The target is the Myb/SANT-like DNA-binding domain-containing protein from *Pleurodeles waltl*, and the binder is a nanobody.

Target sequence: MARASGERAPAFTAQELEKLVDGDLPQYTLFYGPPDQQVSAHQKKDIWRAIAKDVRTLGVHHRRSTHCRKRWEDIRRWSKKTAEAQLGMASQRGRGARRTMTPLMFRILAVAYPELDGRLRESQQT

Starting nanobody: EVQLVESGGGLVQAGGSLRLSCVASGIDISANSMAWYRQPPGNERDWVATIFKEYTIYADSVKGRFTVSRDNAKNTLYLQMNSLEPEDTATYYCWDPTGKIWGQGTLVTVSS

In silico complex, binder last:
């Protein structure tokens, strides 16, 4: 039986990822902060619907709000892993390719993982 | 240097309206997320509203009564407050989450 509907949606473009980050980071405490500072589950869904609508203005693909949230969670985790690898690479490696933080990842790190951000900044000073 | 200056606060009767302004310098508010918070007397700061590009999000307590907007030519953020209630009494702050900069605040007092 052929899987005509098995084609995958295209990968998020850099511009789409920027819109995810621009939509989530300013509301980071409302999503992930202390329980008395978070918004309701309903409001979180409304925020993700608004982010998805903004992403769709780029005209790349019809991104659903759940796919936007999942992609955001993935790039947040990837940013953490990249920072951790760079801290290990800075202390242990003298050669070879280094994993590279992008400007978008630095934005995420500064808000979501401030301890790692601080350590990375210290490791890059003399 | 980023500076945020709120104005437009004052004393108003319940049911009335008031418009707050936040003039920004050192950032382009059209490119950034901006927010309004408020601190009722003796309490913690509470989120009120966020504007980012063409979308706005409101706390449930103000939805339908407050409107956030901006004038990019004046680099100014606004909060239009309608149907004010005594519970809206607070010092109102604009917030730049990227620079982690608060304004000095403007006091709104709603009398019954």
């Amino acid at each position: 039986m052929a899987r005509a509907s098995g084609e995958r949606a295209p990968a998020f473009t850099a511009q789409e990822l920027e819109k995810l980050v621009d939509g989530d980071l300013p509301q980071y405490t409302l999503f992930y902060g202390p329980p008395d500072q978070q918004v309701s589950a309903h409001q979180k869904k409304d925020i993700w619907r608004a982010i998805a609508k903004d992403v769709r203005t780029l005209g790349v693909h019809h991104r659903r709000s759940t796919h936007c949230r999942k992609r955001w969670e993935d790039i947040r985790r990837w940013s953490k892993k990249t920072a951790e690898a760079q801290l290990g690479m800075a202390s242990q490696r003298g050669r070879g390719a280094r994993r590279t933080m992008t400007p978008l990842m630095f934005r995420i790190l500064a808000v979501a993982y401030p301890e790692l951000d601080g350590r990375l900044r210290e490791s890059q000073q003399t | 240097e980023v500076q945020l200056v709120e104005s437009g606060g004052g004393l108003v009767q319940a049911g009335g309206s008031l418009r707050l302004s936040c003039v920004a310098s050192g950032i382009d508010i059209s490119a950034n997320s901006m927010a309004w918070y408020r601190q009722p007397p003796g309490n913690e700061r509470d989120w009120v509203a966020t504007i980012f590009k063409e979308y706005t999000i409101y706390a449930d307590s103000v939805k339908g009564r407050f409107t956030v907007s901006r004038d990019n030519a004046k680099n100014t953020l606004y909060l239009q407050m309608n149907s004010l209630e005594p519970e809206d009494t607070a010092t109102y702050y604009c917030w730049d989450p990227t620079g982690k900069i608060w304004g000095q605040g403007t006091l709104v007092t709603v009398s019954s």

Every structure and outcome below is computed by a model; none has been tested in an experiment. Residues are numbered sequentially along each chain shown, not by an antibody scheme.

## Variant 1: F52W

The first variant makes one substitution in the binder's CDR2, F52W, and is superior to the starting design by the score. F52 packs only on target D22. W52 still touches D22 and also reaches target G23, A50, I51 and D54, while the neighboring binder K53 gains a salt bridge with target D54. Tryptophan's larger aromatic surface probably accounts for the broader contact. The current lead now carries W52.

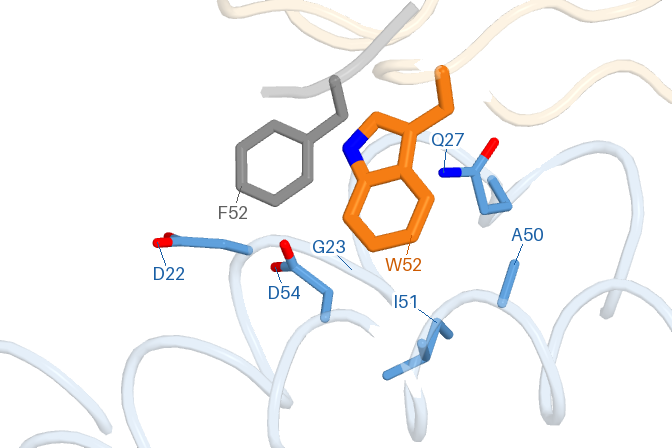
F52W, with the old side chain in gray, the new one in orange and target residues D22, G23, Q27, A50, I51 and D54 in blue. The close-ups each come from a single predicted structure, whose polar contacts are dashed; the discussion ignores those that don't recur across predictions.

## Variant 2: Y55F and I57G

Two CDR2 substitutions come together here, Y55F and I57G, and predicted binding is reduced by a wide margin. In the current lead, Y55 packs on target A50 and K53, and I57 packs on target I47. With both changed, the model no longer settles on a reliable binding pose, so there are no new contacts to compare. Glycine has no side chain with which to cover I47, which may contribute, but the pair cannot be separated. The current lead stays as it was.

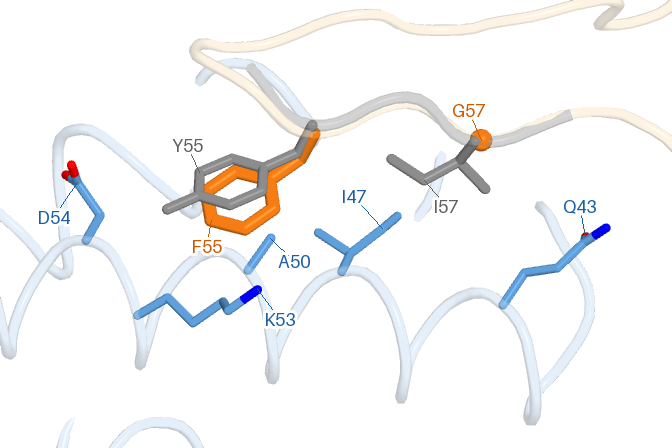
Y55F and I57G, laid onto the earlier design's pose, near target residues Q43, I47, A50, K53 and D54.

## Variant 3: W52H and W95H

This variant replaces two tryptophans with histidine, W52H in CDR2 and W95H in CDR3. It is far inferior by the score. W52 is the broad contact gained in the first variant, whereas W95 only grazes target T29. The model finds no dependable pose for the double change. Histidine is smaller and more polar than tryptophan, so it is likely a poor replacement at 52, though the share owed to W95H is unknown. W52 and W95 both remain.

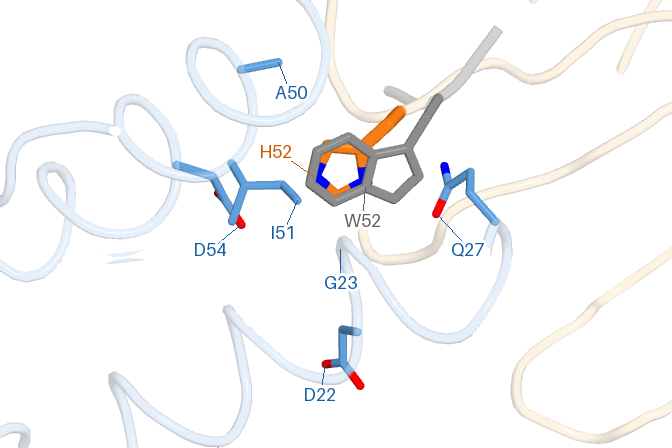
W52H, shown with target residues D22, G23, Q27, A50, I51 and D54.

## Variant 4: S33E and Y58G

The substitutions are S33E in CDR1 and Y58G in CDR2, and predicted binding is much reduced. In the current lead, S33 packs on target P26 and hydrogen-bonds to target Q27, while Y58 makes only marginal contact with target Q43. The variant's placement on the target is too uncertain to read. Glutamate is larger than serine and charged, which may not suit the spot beside P26, but Y58G could equally be to blame. The current lead is unchanged.

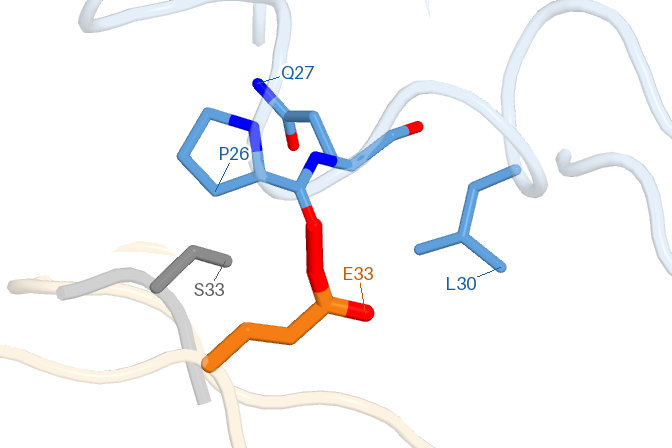
S33E, shown with target residues P26, Q27 and L30.

## Variant 5: W52Y

A single substitution, W52Y, returns to CDR2, and the result is far inferior by the score. W52 packs on target D22, G23, A50, I51 and D54; with tyrosine there, the model gives no trustworthy pose. Because nothing else changes, the loss belongs to this position. Tyrosine is aromatic too, so aromaticity alone is evidently not enough; its smaller size and polar hydroxyl may be what count against it. W52 stays in the current lead.

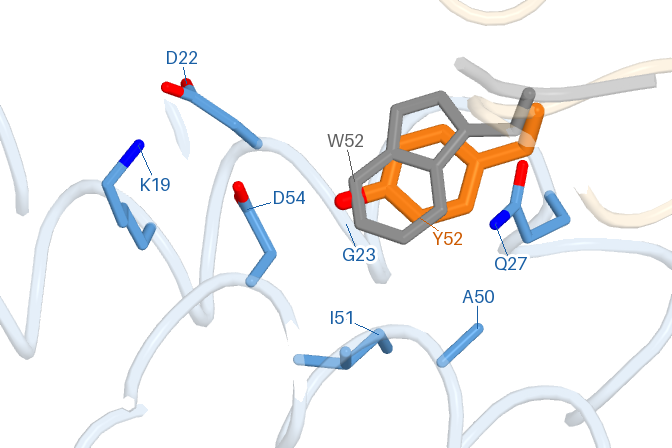
W52Y, shown with target residues K19, D22, G23, Q27, A50, I51 and D54.

## Variant 6: W52I

Position 52 changes again, this time by W52I, and predicted binding is reduced, though less severely than with tyrosine. I52 loses all five of the tryptophan's contacts and packs on target Q27 instead. The binding pose shifts: binder Y55 picks up target D46 and I47 but lets go of target K53. Isoleucine is greasy but much smaller than tryptophan, so it probably cannot cover the same surface. The current lead keeps W52.

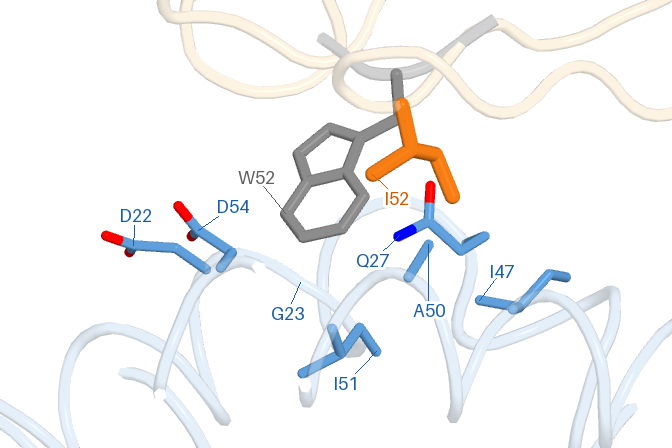
W52I, shown with target residues D22, G23, Q27, I47, A50, I51 and D54.

## Variant 7: S33P and K53R

S33P in CDR1 is paired with K53R in CDR2, and the variant is far inferior by the score. S33 packs on target P26 and hydrogen-bonds to target Q27. K53 forms a salt bridge with target D54, although it also sits near the like-charged target K19. No clear pose emerges for the variant. Proline lacks serine's hydroxyl, so the bond to Q27 may be lost; arginine keeps the positive charge. Even so, the pairing leaves the cause open, and both substitutions are dropped.

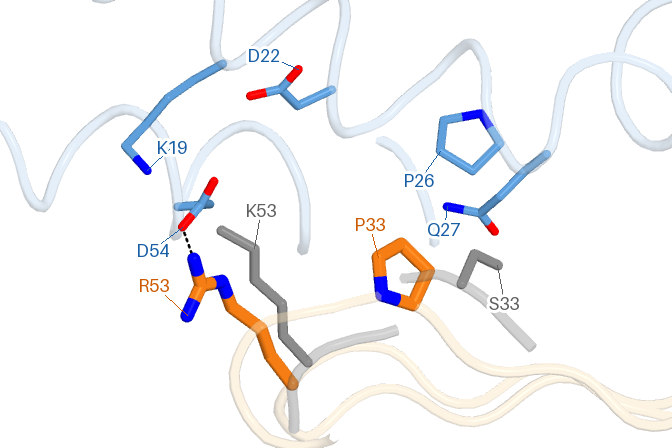
S33P and K53R, shown with target residues K19, D22, P26, Q27 and D54.

## Variant 8: K53H

K53H tests the CDR2 lysine alone, and predicted binding is reduced. The salt bridge to target D54 disappears, leaving only a glancing touch on that residue. The pose also shifts, and binder E44 is no longer close to the like-charged target D36. Histidine is shorter than lysine and usually carries little positive charge, so a weaker pairing with D54 is a reasonable explanation. K53 remains in the current lead.

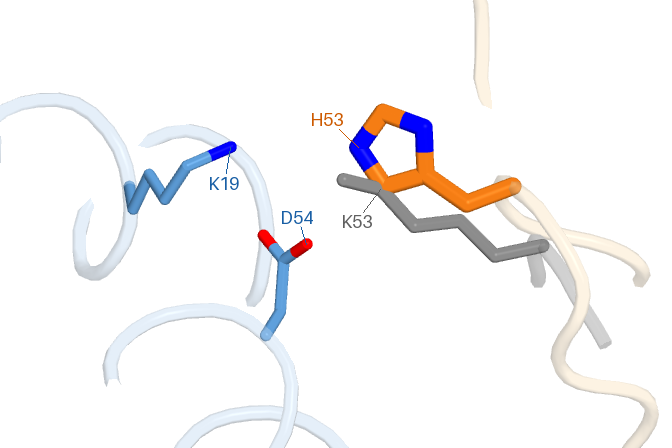
K53H, shown with target residues K19 and D54.

## Variant 9: Y55I

Y55I swaps an aromatic CDR2 residue for a branched aliphatic one, and predicted binding is essentially unchanged. Y55 packs on target A50 and K53; I55 keeps A50 and trades K53 for target D46 as the pose shifts. The proximity of binder E44 to target D36 is lost again. Position 55 apparently tolerates a smaller nonpolar side chain. With no clear gain, the substitution is not carried forward.

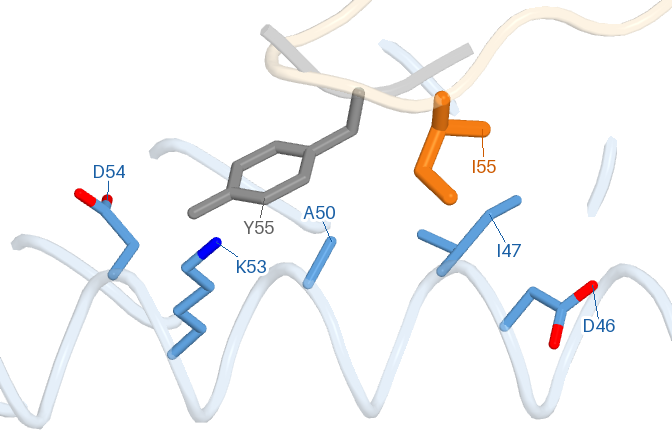
Y55I, shown with target residues D46, I47, A50, K53 and D54.

## Variant 10: S33Y and T50M

S33Y in CDR1 joins T50M in CDR2, and the variant is far inferior by the score. S33 contacts target P26 and Q27, and T50 packs on target L30. Both replacements are bulkier, and the model cannot place the variant with any assurance. Crowding is a possible cause, but the contacts cannot show which substitution matters. The current lead keeps S33 and T50.

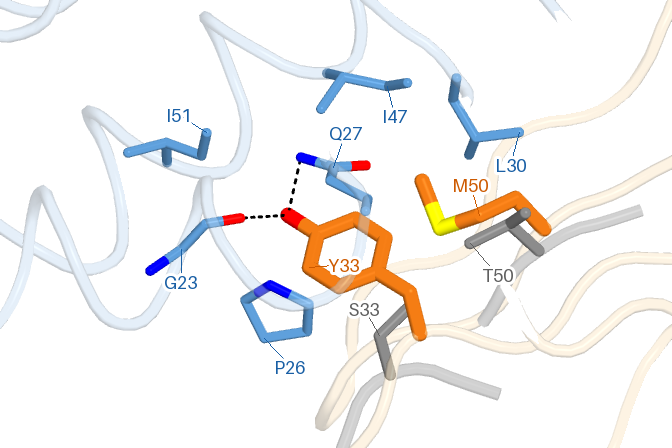
S33Y and T50M, shown with target residues G23, P26, Q27, L30, I47 and I51.

## Variant 11: Y55K and P97D

Here Y55K in CDR2 is combined with P97D in CDR3, and predicted binding falls sharply. Y55 packs on target A50 and K53, while P97 packs on target P26. The prediction offers no firm pose for the pair. A lysine at 55 would bring positive charge toward target K53, so repulsion may contribute, but P97D is not tested separately. Neither substitution is kept.

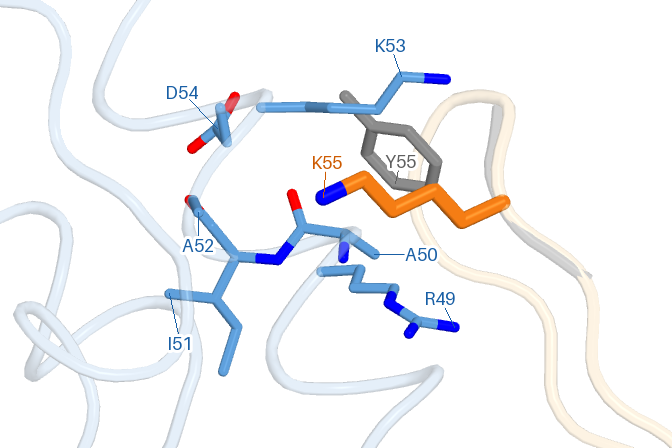
Y55K, laid onto the earlier design's pose, near target residues R49, A50, I51, A52, K53 and D54.

## Variant 12: P97G

A single CDR3 substitution, P97G, is superior by the score. P97 packs on target P26, whereas G97 scarcely meets it, so the gain does not come from added contact at this position. Glycine is smaller and more flexible than proline, which may let the loop settle more easily, though the contacts do not prove it. The current lead now carries W52 and G97.

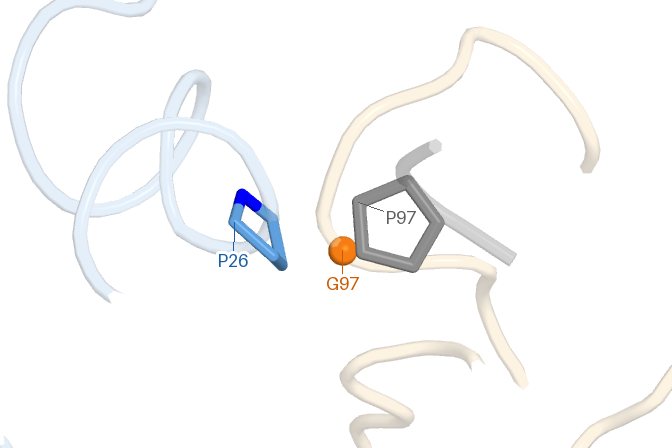
P97G, shown with target residue P26.

## Variant 13: T50I and Y55F

Two CDR2 substitutions, T50I and Y55F, leave the variant far inferior by the score. Yet the contacts look similar: I50 still packs on target L30, and F55 keeps target A50 and K53, losing only target D54. Phenylalanine lacks tyrosine's hydroxyl, but that small difference does not clearly explain so large a drop, nor can the two changes be told apart. The current lead stays in place.

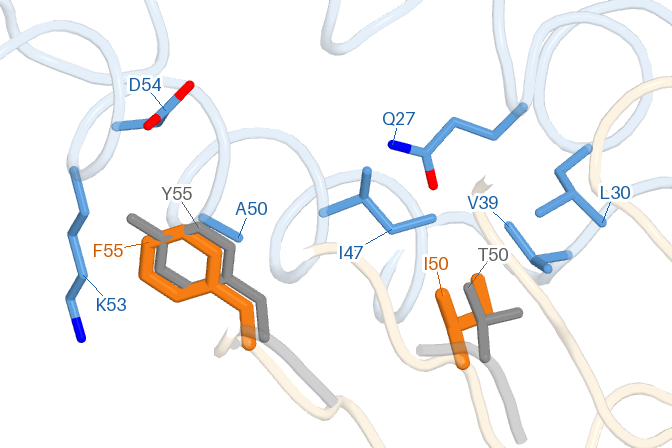
T50I and Y55F, shown with target residues Q27, L30, V39, I47, A50, K53 and D54.

## Variant 14: Y55L and G99S

Y55L in CDR2 comes with G99S in CDR3, and predicted binding is greatly improved. Y55 packs on target A50, K53 and D54; L55 packs on target D46, I47 and A50. The pose shifts, and binder E54 gains a salt bridge with target K53. There are costs: framework Y37 loses its contacts with target Q37, and W47 loses target Q43. Leucine's nonpolar side chain plausibly suits I47 and A50. Residue 99 has no steady target contact before or after, but its contribution is not isolated. Both substitutions join the current lead.

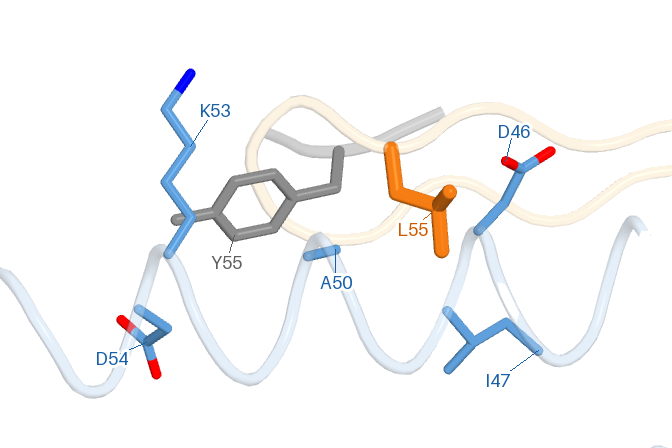
Y55L, shown with target residues D46, I47, A50, K53 and D54.

## Variant 15: Y58H and T98I

Y58H in CDR2 and T98I in CDR3 make a variant that is inferior by the score. The backbone of residue 58 hydrogen-bonds to target Q43 with either side chain, and residue 98 only brushes target P26 in both designs. Binder K53 also moves away from the like-charged target K19, which should not hurt. These contacts do not explain the loss, and the current lead is retained.

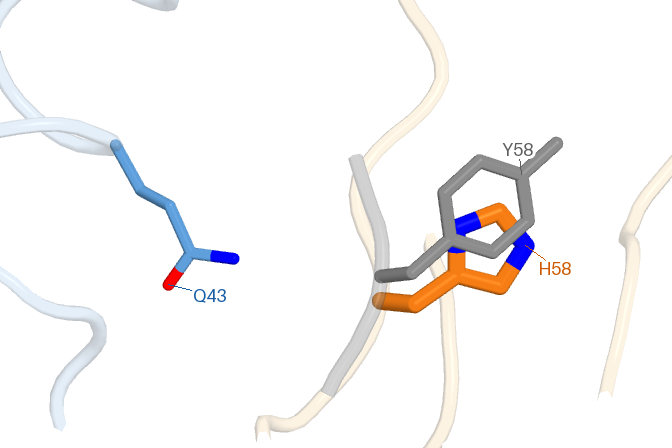
Y58H, shown with target residue Q43.

## Variant 16: E54W

E54W replaces a charged CDR2 residue with a large aromatic one, and predicted binding is about the same. E54 forms a salt bridge with target K53; W54 gives that up but packs on target K53, D54 and T57, and binder K53 now packs on target D54. Broader packing may roughly offset the lost charge pairing. E54 stays.

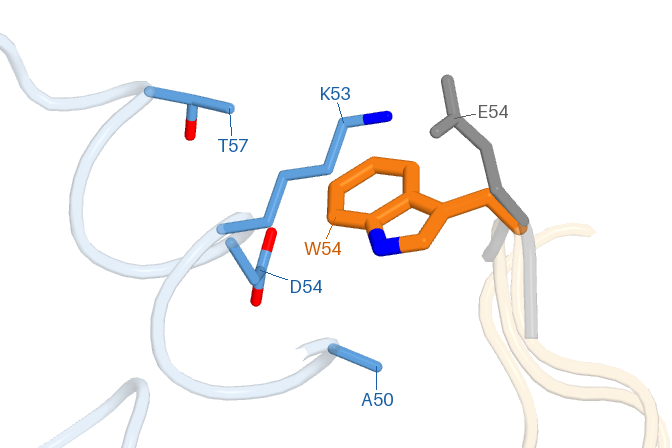
E54W, shown with target residues A50, K53, D54 and T57.

The best design overall is therefore the one carrying F52W, P97G, Y55L and G99S, with far better predicted binding than the starting nanobody.

Final nanobody: EVQLVESGGGLVQAGGSLRLSCVASGIDISANSMAWYRQPPGNERDWVATIWKELTIYADSVKGRFTVSRDNAKNTLYLQMNSLEPEDTATYYCWDGTSKIWGQGTLVTVSS

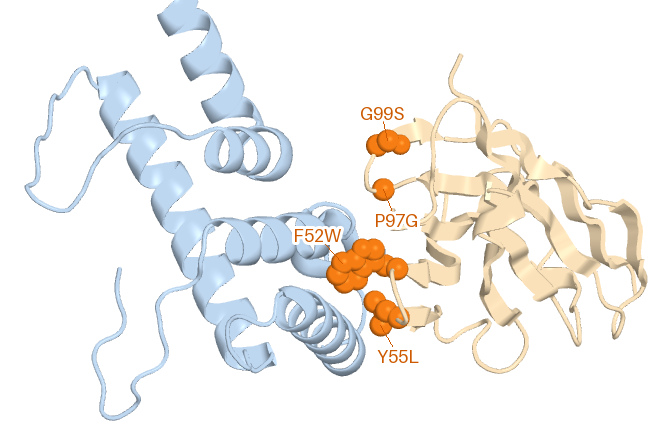
The whole final complex, with the target in pale blue, the binder in pale orange and the side chains that differ from the start as orange spheres.

## What this target wants from a binder

The predictions favor a CDR2-centered interface. Position 52 wants tryptophan, which covers target G23, A50, I51 and D54; tyrosine and isoleucine both fall short when tested alone, and histidine fails in a pair. Position 55 favors a nonpolar aliphatic side chain against target I47 and A50: isoleucine holds level, and leucine belongs to the strongest gain, although G99S accompanies it. Phenylalanine fares badly there in two pairs, and lysine in one, so both are best treated with caution.

At 53, lysine suits target D54, and histidine is a poor substitute; arginine remains unresolved. At 54, glutamate can pair with target K53, but tryptophan does about as well. I57 covers target I47, and its replacement by glycine is tested only alongside Y55F.

Near target P26 and Q27, small, polar S33 is the safer choice: glutamate, proline and tyrosine all appear in failed pairs, though none is tested alone. T50, beside target L30, likewise has no successful replacement. At 97, glycine is favored over proline, while aspartate is doubtful. Above all, the predictions advise against shrinking W52 or giving up the positive charge at K53.